# Editing an antibody against a heavy-metal-associated domain

The target was a heavy-metal-associated domain-containing protein from an unclassified Thiobacillus. The binder, an antibody Fv, was modelled against a site formed by a helix and neighbouring loops.

Target sequence: MTKLIRFQVIGEERMHCASCEARVVLGLRRLPGVRDVHASAQTQQISVSVDSGPVTSEQLQEKLLELGYRAEPVARDH

Starting antibody: VH: DVQLQESGPSLVKPSQTLSLTCSVTGDSITNGAWSWIRKFPGNRLEYMGFVNWDGYTDYNPSLKSRISITRDTSKNQYYLDLNSVTTEDTATYYCANDKLSYWGQGTLVTVSA VL: DIVLTQSPATLSVTPGNSVSLSCRASQSVDLLLHWYQQKSHESPRLLIKYASELVSGIPSRFSGSGSGTDFTLSINSVETEDFGMYFCQQGWSDISTFGGGTKLEIK

This is the structural model for those sequences.
Amino acid sequence: MTKLIRFQVIGEERMHCASCEARVVLGLRRLPGVRDVHASAQTQQISVSVDSGPVTSEQLQEKLLELGYRAEPVARDH
Amino acid sequence: DVQLQESGPSLVKPSQTLSLTCSVTGDSITNGAWSWIRKFPGNRLEYMGFVNWDGYTDYNPSLKSRISITRDTSKNQYYLDLNSVTTEDTATYYCANDKLSYWGQGTLVTVSA
Amino acid sequence: DIVLTQSPATLSVTPGNSVSLSCRASQSVDLLLHWYQQKSHESPRLLIKYASELVSGIPSRFSGSGSGTDFTLSINSVETEDFGMYFCQQGWSDISTFGGGTKLEIK
Repeated sequence: MTKLIRFQVIGEERMHCASCEARVVLGLRRLPGVRDVHASAQTQQISVSVDSGPVTSEQLQEKLLELGYRAEPVARDH
Repeated sequence: DVQLQESGPSLVKPSQTLSLTCSVTGDSITNGAWSWIRKFPGNRLEYMGFVNWDGYTDYNPSLKSRISITRDTSKNQYYLDLNSVTTEDTATYYCANDKLSYWGQGTLVTVSA
Repeated sequence: DIVLTQSPATLSVTPGNSVSLSCRASQSVDLLLHWYQQKSHESPRLLIKYASELVSGIPSRFSGSGSGTDFTLSINSVETEDFGMYFCQQGWSDISTFGGGTKLEIK
């Protein structure tokens, strides 16, 4: 069973191109329990599919900050 | 199907500005980011910079004082301006999407007195 | 800058034989290493993305491997149409870099 956790990049540092998206995707996919990541530089949204493992939205948020992006969780989507 | 095509002069004099146009068909330039790359004699490729859907630009540091990439979304075109050229700027210039999966045909620009 | 060093600079091969081309990065680029072919008077053609993903329409005799700093492009049973230049490109940096190229030529 997977959960979807979504973030909005809100800081001054934004994703601007495909390289930025790829770094976010690869960085988050290294965390245990992450199944899939989608990142959009056009919308500044990041979607993370996680298994019922220990990874939390706070851990994902911390990883995004290590990658240079301040991001906040957003309301769950369909 | 995305297609890119470079246009502009093939000869530029030293100290002048090299100006090129990339015309994009098959997609809107507001749907992505768009790059300029050049290939020197001797087969060395250099990524020059990009402009994205918001007009954000980033440039190769070796060119940052001389390069400008702009766009006109109404014409679906983006542009390269390279100031103060020297003979070392002689190269084939390509436009491409930011993933470098679609390339123009390339245009040779010679810098010579 | 992330420097990509390709070796060998020139590789001479008889059609039908297999070859491997090397690309070494000065720092990790994870899987963000891509391979291009460029024949005379043509634009670069993307062959392999993300180190090992074959691009649609590219013959299956091409394959890629590696991660981090060491990458290989392999061509199984080279055909005459394969001769030309091969470049690696890293997509880790916002401002990408290319390797110096390997020229594949007929022996």

On the target, His16 and Cys17 led into the helix bearing Ala18 through Arg30, while Ala41 and Gln42 lay in a separate loop. Residues are numbered sequentially along each chain.

All structures and binding outcomes here were computed, and none was measured. Each mutant was compared with the parent sequence, the best design up to that point, and its edits were carried forward only where stated.

## The helix face and the His16 edge

The first mutant put leucine in place of light-chain Asp30 and aspartate in place of light-chain Leu32, both in CDR-L1. Asp30 had touched target Leu26 and paired with target Arg30, while Leu32 lay against target Ala22 and Leu26. Predicted binding was much weaker, and no reliable pose emerged. Removing a salt bridge and placing a charge against a nonpolar patch may both have contributed.

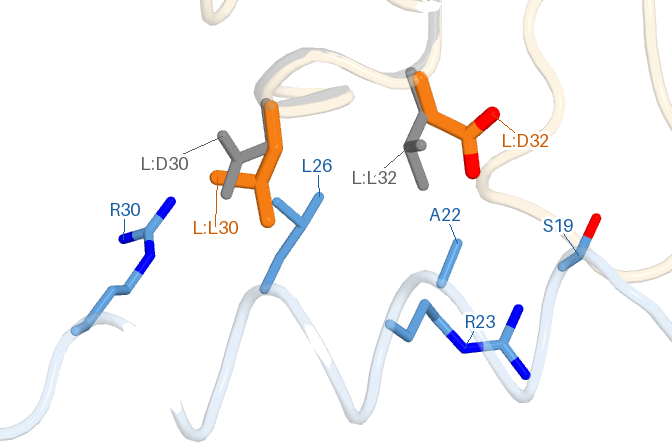
Light-chain Leu30 and Asp32 are overlaid on the earlier pose near target Ala22, Leu26 and Arg30, with old side chains gray, new ones orange and target residues blue. Here and below, any dashes link polar atoms that lie close in one sampled model; the description keeps to bonds found in a majority of the models.

In CDR-L3, leucine went in place of light-chain Ser93, whose backbone hydrogen-bonded to target Ser19. This edit was expected to reduce affinity. The antibody could not be placed with confidence, but the larger side chain may have disturbed the loop while it relied on that bond.

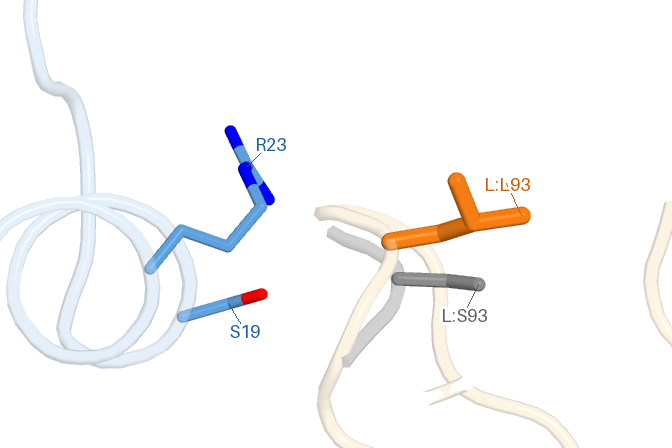
Leucine in place of light-chain Ser93 is shown with target Ser19 and Arg23.

Asparagine in place of the same light-chain Ser93 came with leucine in place of heavy-chain Tyr56, a CDR-H2 residue resting on target His16. The pair was predicted to be damaging. Without a dependable structure, neither edit could be singled out.

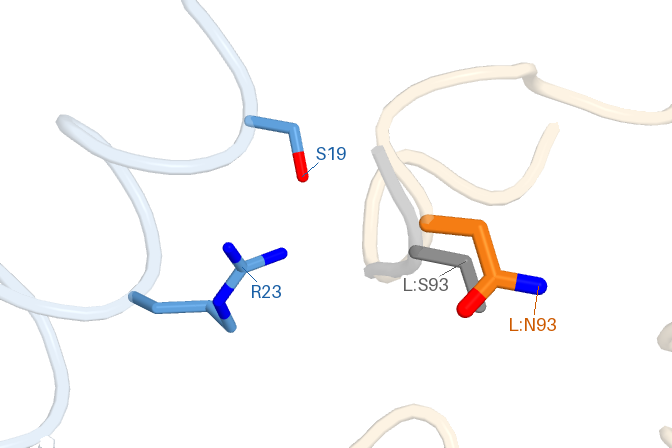
Asparagine in place of light-chain Ser93 is shown with target Ser19 and Arg23.

Asparagine in place of heavy-chain Tyr56 changed only the residue resting on target His16. Predicted binding was about the same. Asn56 made no lasting contact, and the interface shifted: heavy-chain Lys99 paired with target Glu21 and heavy-chain Gly32 bonded to target Gln42, while some contacts with target Ala18 and Ser19 disappeared. Gains and losses may have cancelled.

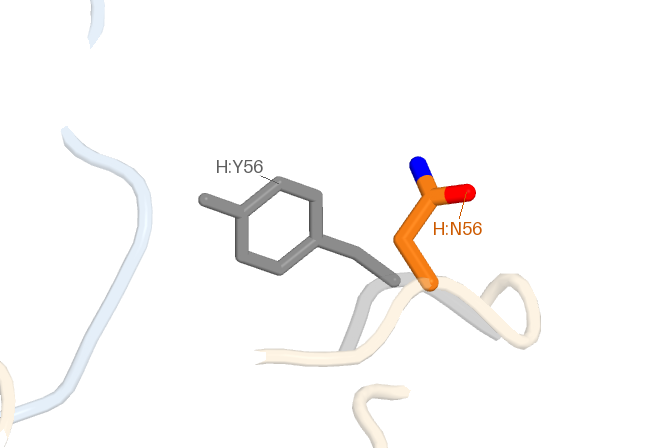
Asparagine in place of heavy-chain Tyr56 is shown with the old antibody overlaid on the new pose.

## Around the target's cysteines

The next mutant combined alanine in place of heavy-chain Asp58 with arginine in place of light-chain Asp94. Asp58, in CDR-H2, had no stable target contact, whereas Asp94, in CDR-L3, touched target Cys17 and formed a salt bridge with target Arg23. Predicted binding was stronger, and both edits entered the parent sequence.

Arg94 paired with target Glu13 and lay against target His16 and Cys20, although light-chain Ser93 lost its bond to target Ser19. Ala58 stayed clear of the target. Arginine's long reach, offering both packing and a charge pair, was a plausible explanation, but neither edit was tested alone.

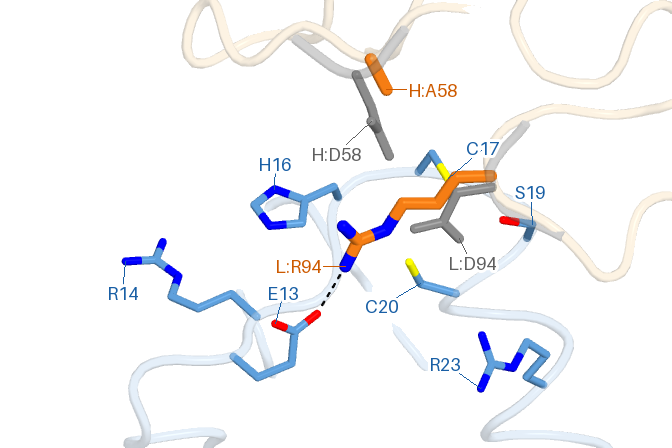
Light-chain Arg94 and heavy-chain Ala58 replace aspartates, with target Glu13, His16, Cys20 and Arg23 in view.

Tyrosine in place of heavy-chain Phe50 added a hydroxyl to the CDR-H2 ring covering target Cys17. The edit was expected to reduce affinity. The ring still met Cys17, so the contacts left the loss unexplained.

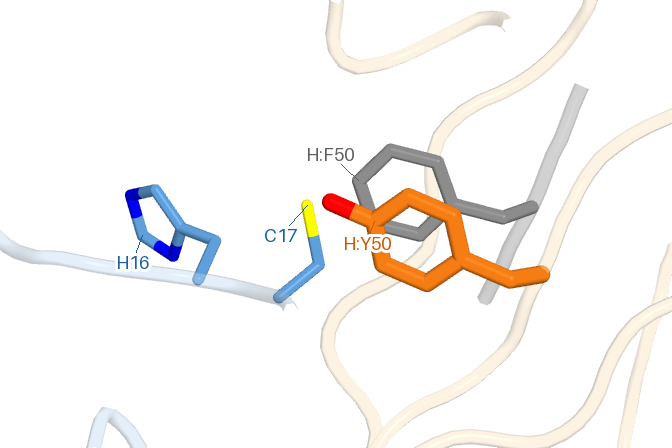
Tyrosine in place of heavy-chain Phe50 is shown with target His16 and Cys17.

Aspartate was tried in place of light-chain Ser93, which by now only grazed target Ser19. It was predicted to be tolerated, without a gain. Asp93 brushed target Ser19 and Arg23 but formed no salt bridge, suggesting that this side chain now mattered little.

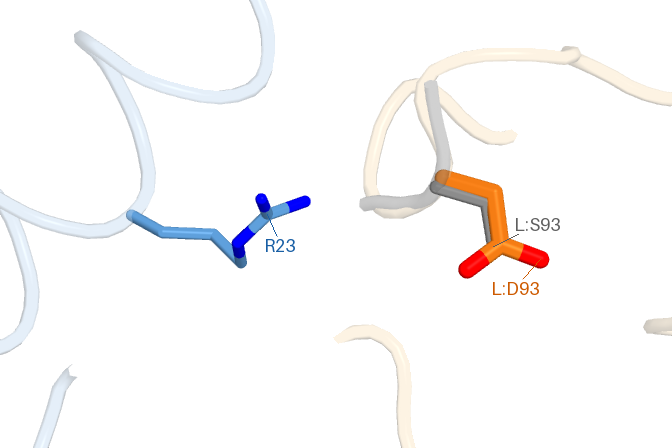
Aspartate in place of light-chain Ser93 is shown with target Arg23.

Phenylalanine in place of heavy-chain Lys99, a CDR-H3 contact of target Ala18, accompanied tryptophan in place of light-chain Arg94, the partner of target Glu13. Together they were predicted to be severely damaging. No trustworthy pose resulted, though the loss of the salt bridge and the bulk of two rings were both possible causes.

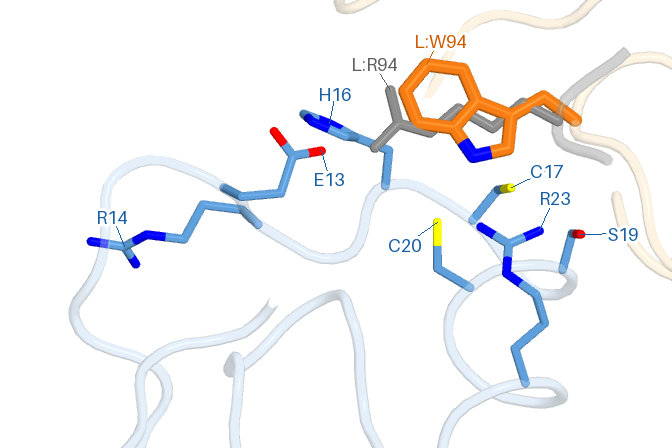
Tryptophan in place of light-chain Arg94 is shown with target Glu13, His16 and Cys20.

## The flanks and centre of the site

Glutamine went in place of heavy-chain Thr30 in CDR-H1, and tyrosine in place of heavy-chain Trp53 in CDR-H2. The Thr30 backbone had bonded to target Gln42, and Trp53 had spanned target His16, Ala41 and Gln42. Expected affinity was essentially unchanged. Gln30 only skimmed Gln42, but Tyr53 still covered Ala41 and Gln42, which may have been the ring's main job.

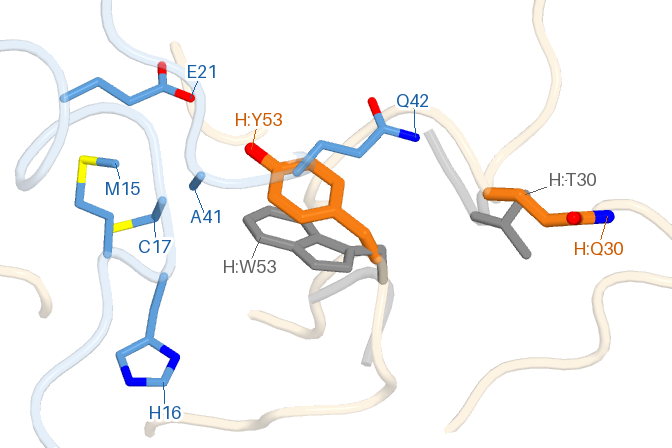
Heavy-chain Tyr53 and Gln30 replace tryptophan and threonine near target His16, Ala41 and Gln42.

Another mutant had glycine in place of heavy-chain Asn31, which lightly touched target Gln42, and glutamine in place of light-chain Leu32, then against target Ala22, Arg23 and Leu26. Predicted binding was weaker. A backbone bond to Gln42 passed from heavy-chain Thr30 to Gly31, and CDR-L3 gained bonds to target Ser19. Light-chain Gln32 still met target Ala22 and Leu26, but its polar amide may have suited them poorly.

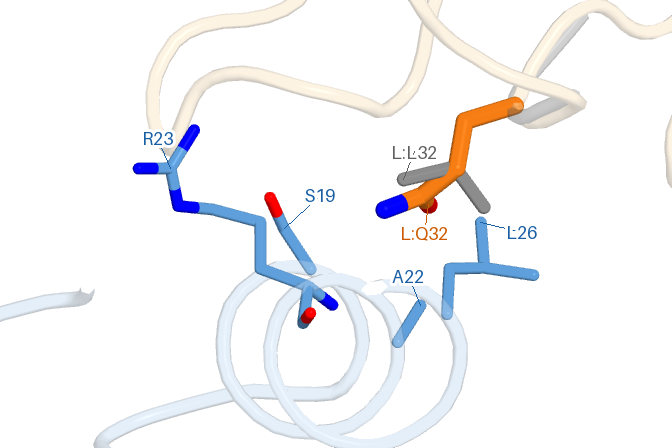
Glutamine in place of light-chain Leu32 is shown with target Ala22, Arg23 and Leu26.

Arginine in place of heavy-chain Phe50, which covered target Cys17, was paired with lysine in place of light-chain Arg94, which reached target Glu13, His16 and Cys20. The combination was expected to reduce affinity. Both new residues merely grazed Cys17, the Glu13 salt bridge vanished, and CDR-H2 released His16. New salt bridges to target Glu21 and Arg29 apparently could not compensate.

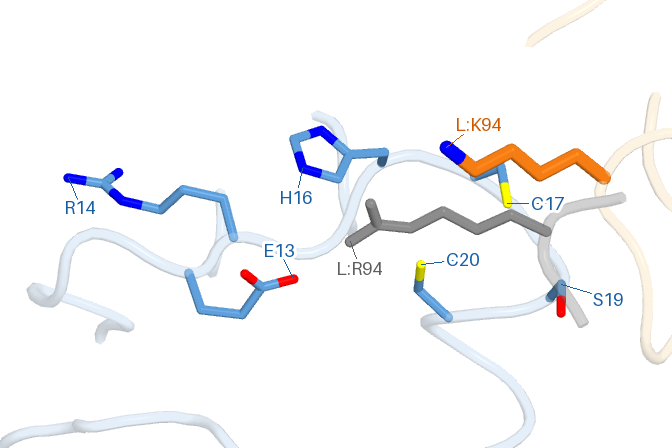
Lysine in place of light-chain Arg94 is shown with target Glu13, His16 and Cys17.

In CDR-H3, proline went in place of heavy-chain Asp98, which touched target Cys17 and Ala18 and hydrogen-bonded to the Ala18 backbone. This was predicted to be damaging. Pro98 scarcely reached Ala18, and heavy-chain Lys99 lost its packing there. Aspartate can accept a hydrogen bond from an exposed backbone amide at the start of a helix, a role proline probably could not fill.

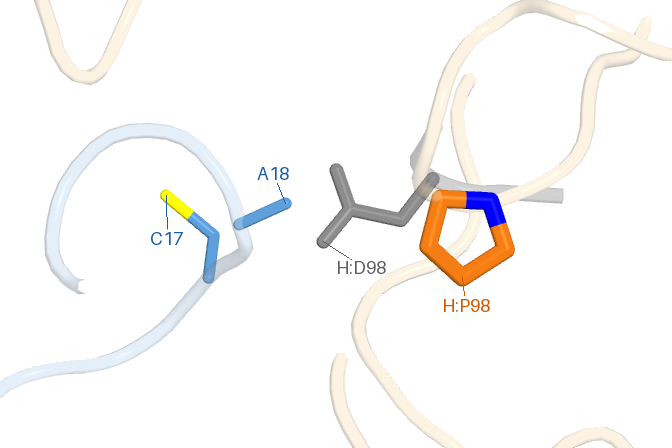
Proline in place of heavy-chain Asp98 is shown with target Cys17 and Ala18.

Three heavy-chain edits followed: serine in place of Asn31, leucine in place of Asp54 and valine in place of Asp98. Asn31 had brushed target Gln42, Asp54 had no consistent partner, and Asp98 had held target Cys17 and Ala18. Predicted binding was far weaker, with no well-defined pose. Losing the Asp98 hydrogen bond was a likely contributor, though the other edits could have added to the cost.

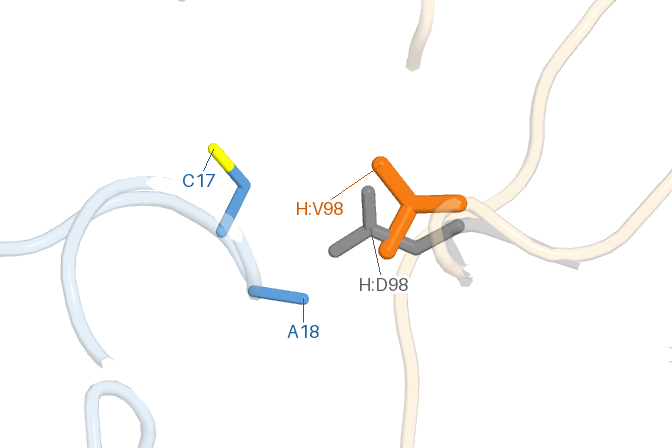
Valine in place of heavy-chain Asp98 is overlaid on the earlier pose beside target Cys17 and Ala18.

## The Gln42 loop and the helix face

Phenylalanine was put in place of heavy-chain Trp53, the ring against target His16, Ala41 and Gln42. The edit was predicted to be advantageous and joined the parent sequence. Phe53 gave up His16 but kept Ala41 and Gln42. No new contact explained the gain, although a smaller nonpolar ring may have fitted this loop better.

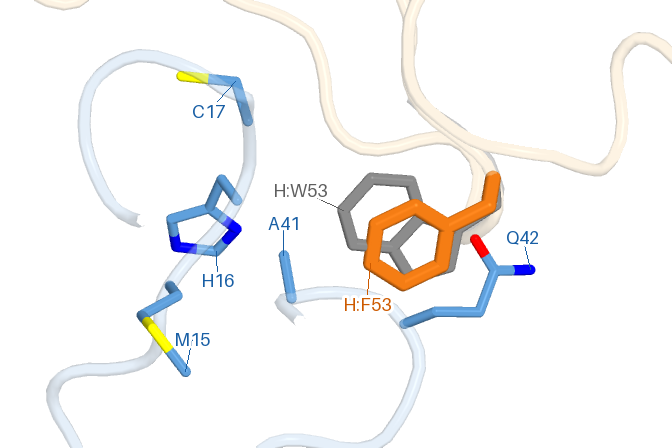
Phenylalanine in place of heavy-chain Trp53 is shown with target His16, Ala41 and Gln42.

Tyrosine in place of that heavy-chain Phe53 came with asparagine in place of light-chain Leu32 and phenylalanine in place of light-chain Trp92. Leu32 had covered target Ala22 and Leu26, while Trp92 held target Arg23 through packing and a backbone bond. This mutant was expected to reduce affinity sharply. Tyr53 added bonds to the backbone of target Ala41 and Gln42, but Asn32 hardly touched the helix, and Phe92 left Arg23 for a backbone bond to target Ser19. Lost helix packing probably outweighed the new bonds.

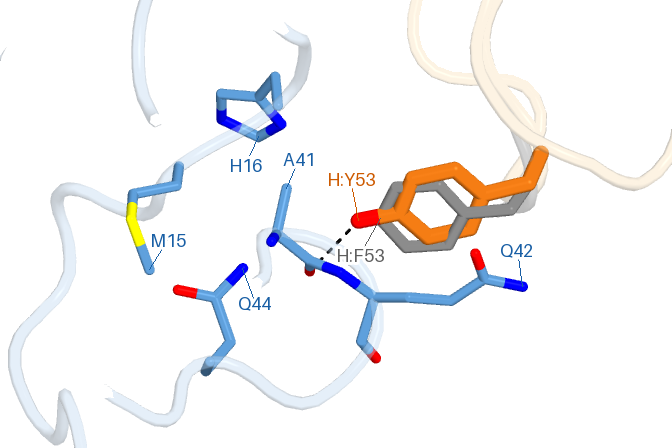
Tyrosine in place of heavy-chain Phe53 is shown with target Ala41 and Gln42.

The next mutant carried serine in place of heavy-chain Asp54, valine in place of light-chain Leu32 and leucine in place of light-chain Ser93. Asp54 had lacked a stable contact, Leu32 had met target Ala22 and Leu26, and Ser93 had grazed target Ser19 and Arg23. The set was expected to enhance affinity, and all three edits passed into the parent sequence.

Val32 kept only Ala22, Ser54 and Leu93 remained peripheral, and light-chain Arg94 gained a backbone bond to target Ser19. No single edit could be credited. Leu93 had been unfavourable alone in the starting antibody, so its effect seemed to depend on its surroundings.

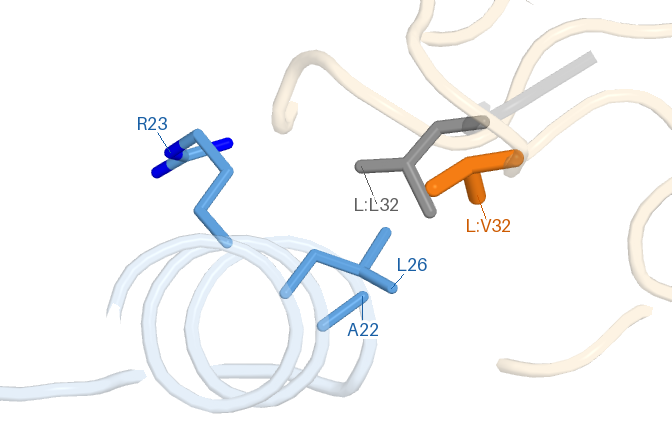
Valine in place of light-chain Leu32 is shown with target Ala22, Arg23 and Leu26.

## The start of the helix

Threonine in place of heavy-chain Asp98, the partner of target Cys17 and Ala18, was combined with glutamine in place of light-chain Gly91, which skimmed target Ser19. Predicted binding was much weaker. Both new residues made only faint contact. Light-chain Arg94 lost its hold on target His16 and Ser19, and heavy-chain Gly32 lost its bond to target Gln42, suggesting that the disturbance spread.

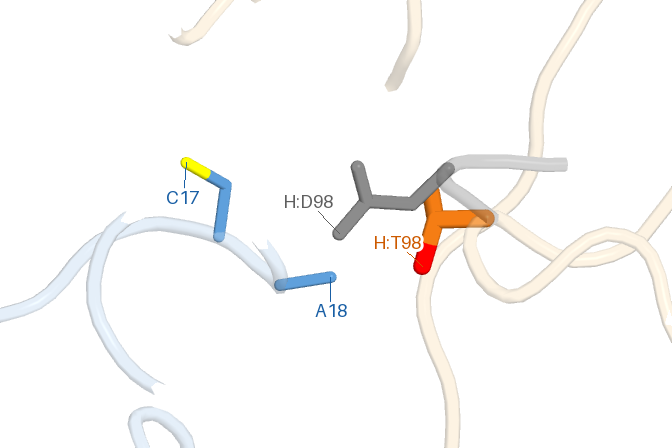
Threonine in place of heavy-chain Asp98 is shown with target Cys17 and Ala18.

Valine went in place of heavy-chain Gly32, histidine in place of light-chain Gly91 and valine in place of light-chain Leu93. Gly32 had bonded to target Gln42, while the other two lightly touched target Ser19. These edits were predicted to be damaging. Heavy-chain Val32 traded the Gln42 bond for contact with target Cys17, which light-chain Arg94 no longer touched. Light-chain residues 91 to 93 bonded to Ser19 through their backbones, but filling the space beside two glycines may have strained the fit.

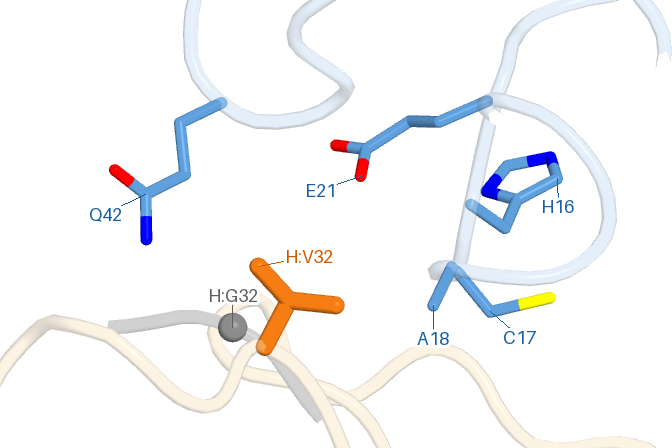
Valine in place of heavy-chain Gly32 is shown with target Cys17 and Gln42.

## The whole interface

The best design carried heavy-chain Phe53, Ser54 and Ala58 with light-chain Val32, Leu93 and Arg94. Its predicted binding was far stronger than that of the starting antibody, and its interface was modelled with confidence.

Final antibody: VH: DVQLQESGPSLVKPSQTLSLTCSVTGDSITNGAWSWIRKFPGNRLEYMGFVNFSGYTAYNPSLKSRISITRDTSKNQYYLDLNSVTTEDTATYYCANDKLSYWGQGTLVTVSA VL: DIVLTQSPATLSVTPGNSVSLSCRASQSVDLVLHWYQQKSHESPRLLIKYASELVSGIPSRFSGSGSGTDFTLSINSVETEDFGMYFCQQGWLRISTFGGGTKLEIK

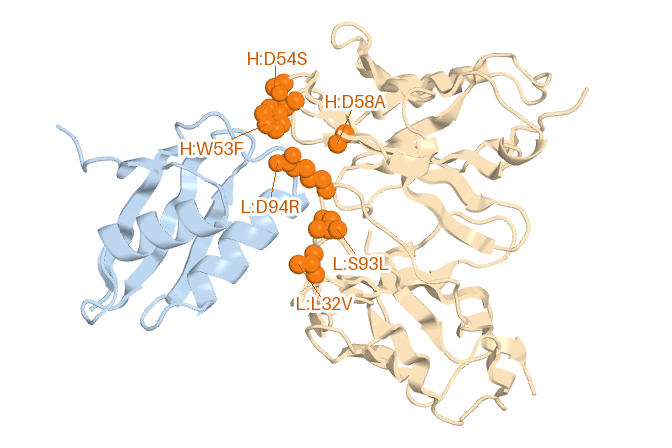
The final complex shows the target in pale blue, the antibody in pale orange and the changed side chains as orange spheres.

At the centre, the predictions favored an aspartate at heavy-chain 98 to bond with the backbone of target Ala18, and designs with an arginine at light-chain 94 to reach target Glu13. They preferred phenylalanine both at heavy-chain 50, over target Cys17, and at heavy-chain 53, against target Ala41 and Gln42. Along the helix, the favored designs kept a nonpolar light-chain residue 32 on target Ala22, light-chain Trp92 on target Arg23 and light-chain Asp30 beside target Arg30.

The predictions argued against replacing heavy-chain Asp98 or adding a hydroxyl to heavy-chain Phe50. They also disfavored polar residues at light-chain 32 and larger residues at light-chain Gly91, though only in combined edits. Extra hydrogen bonds or salt bridges did not rescue predicted binding when established packing was lost.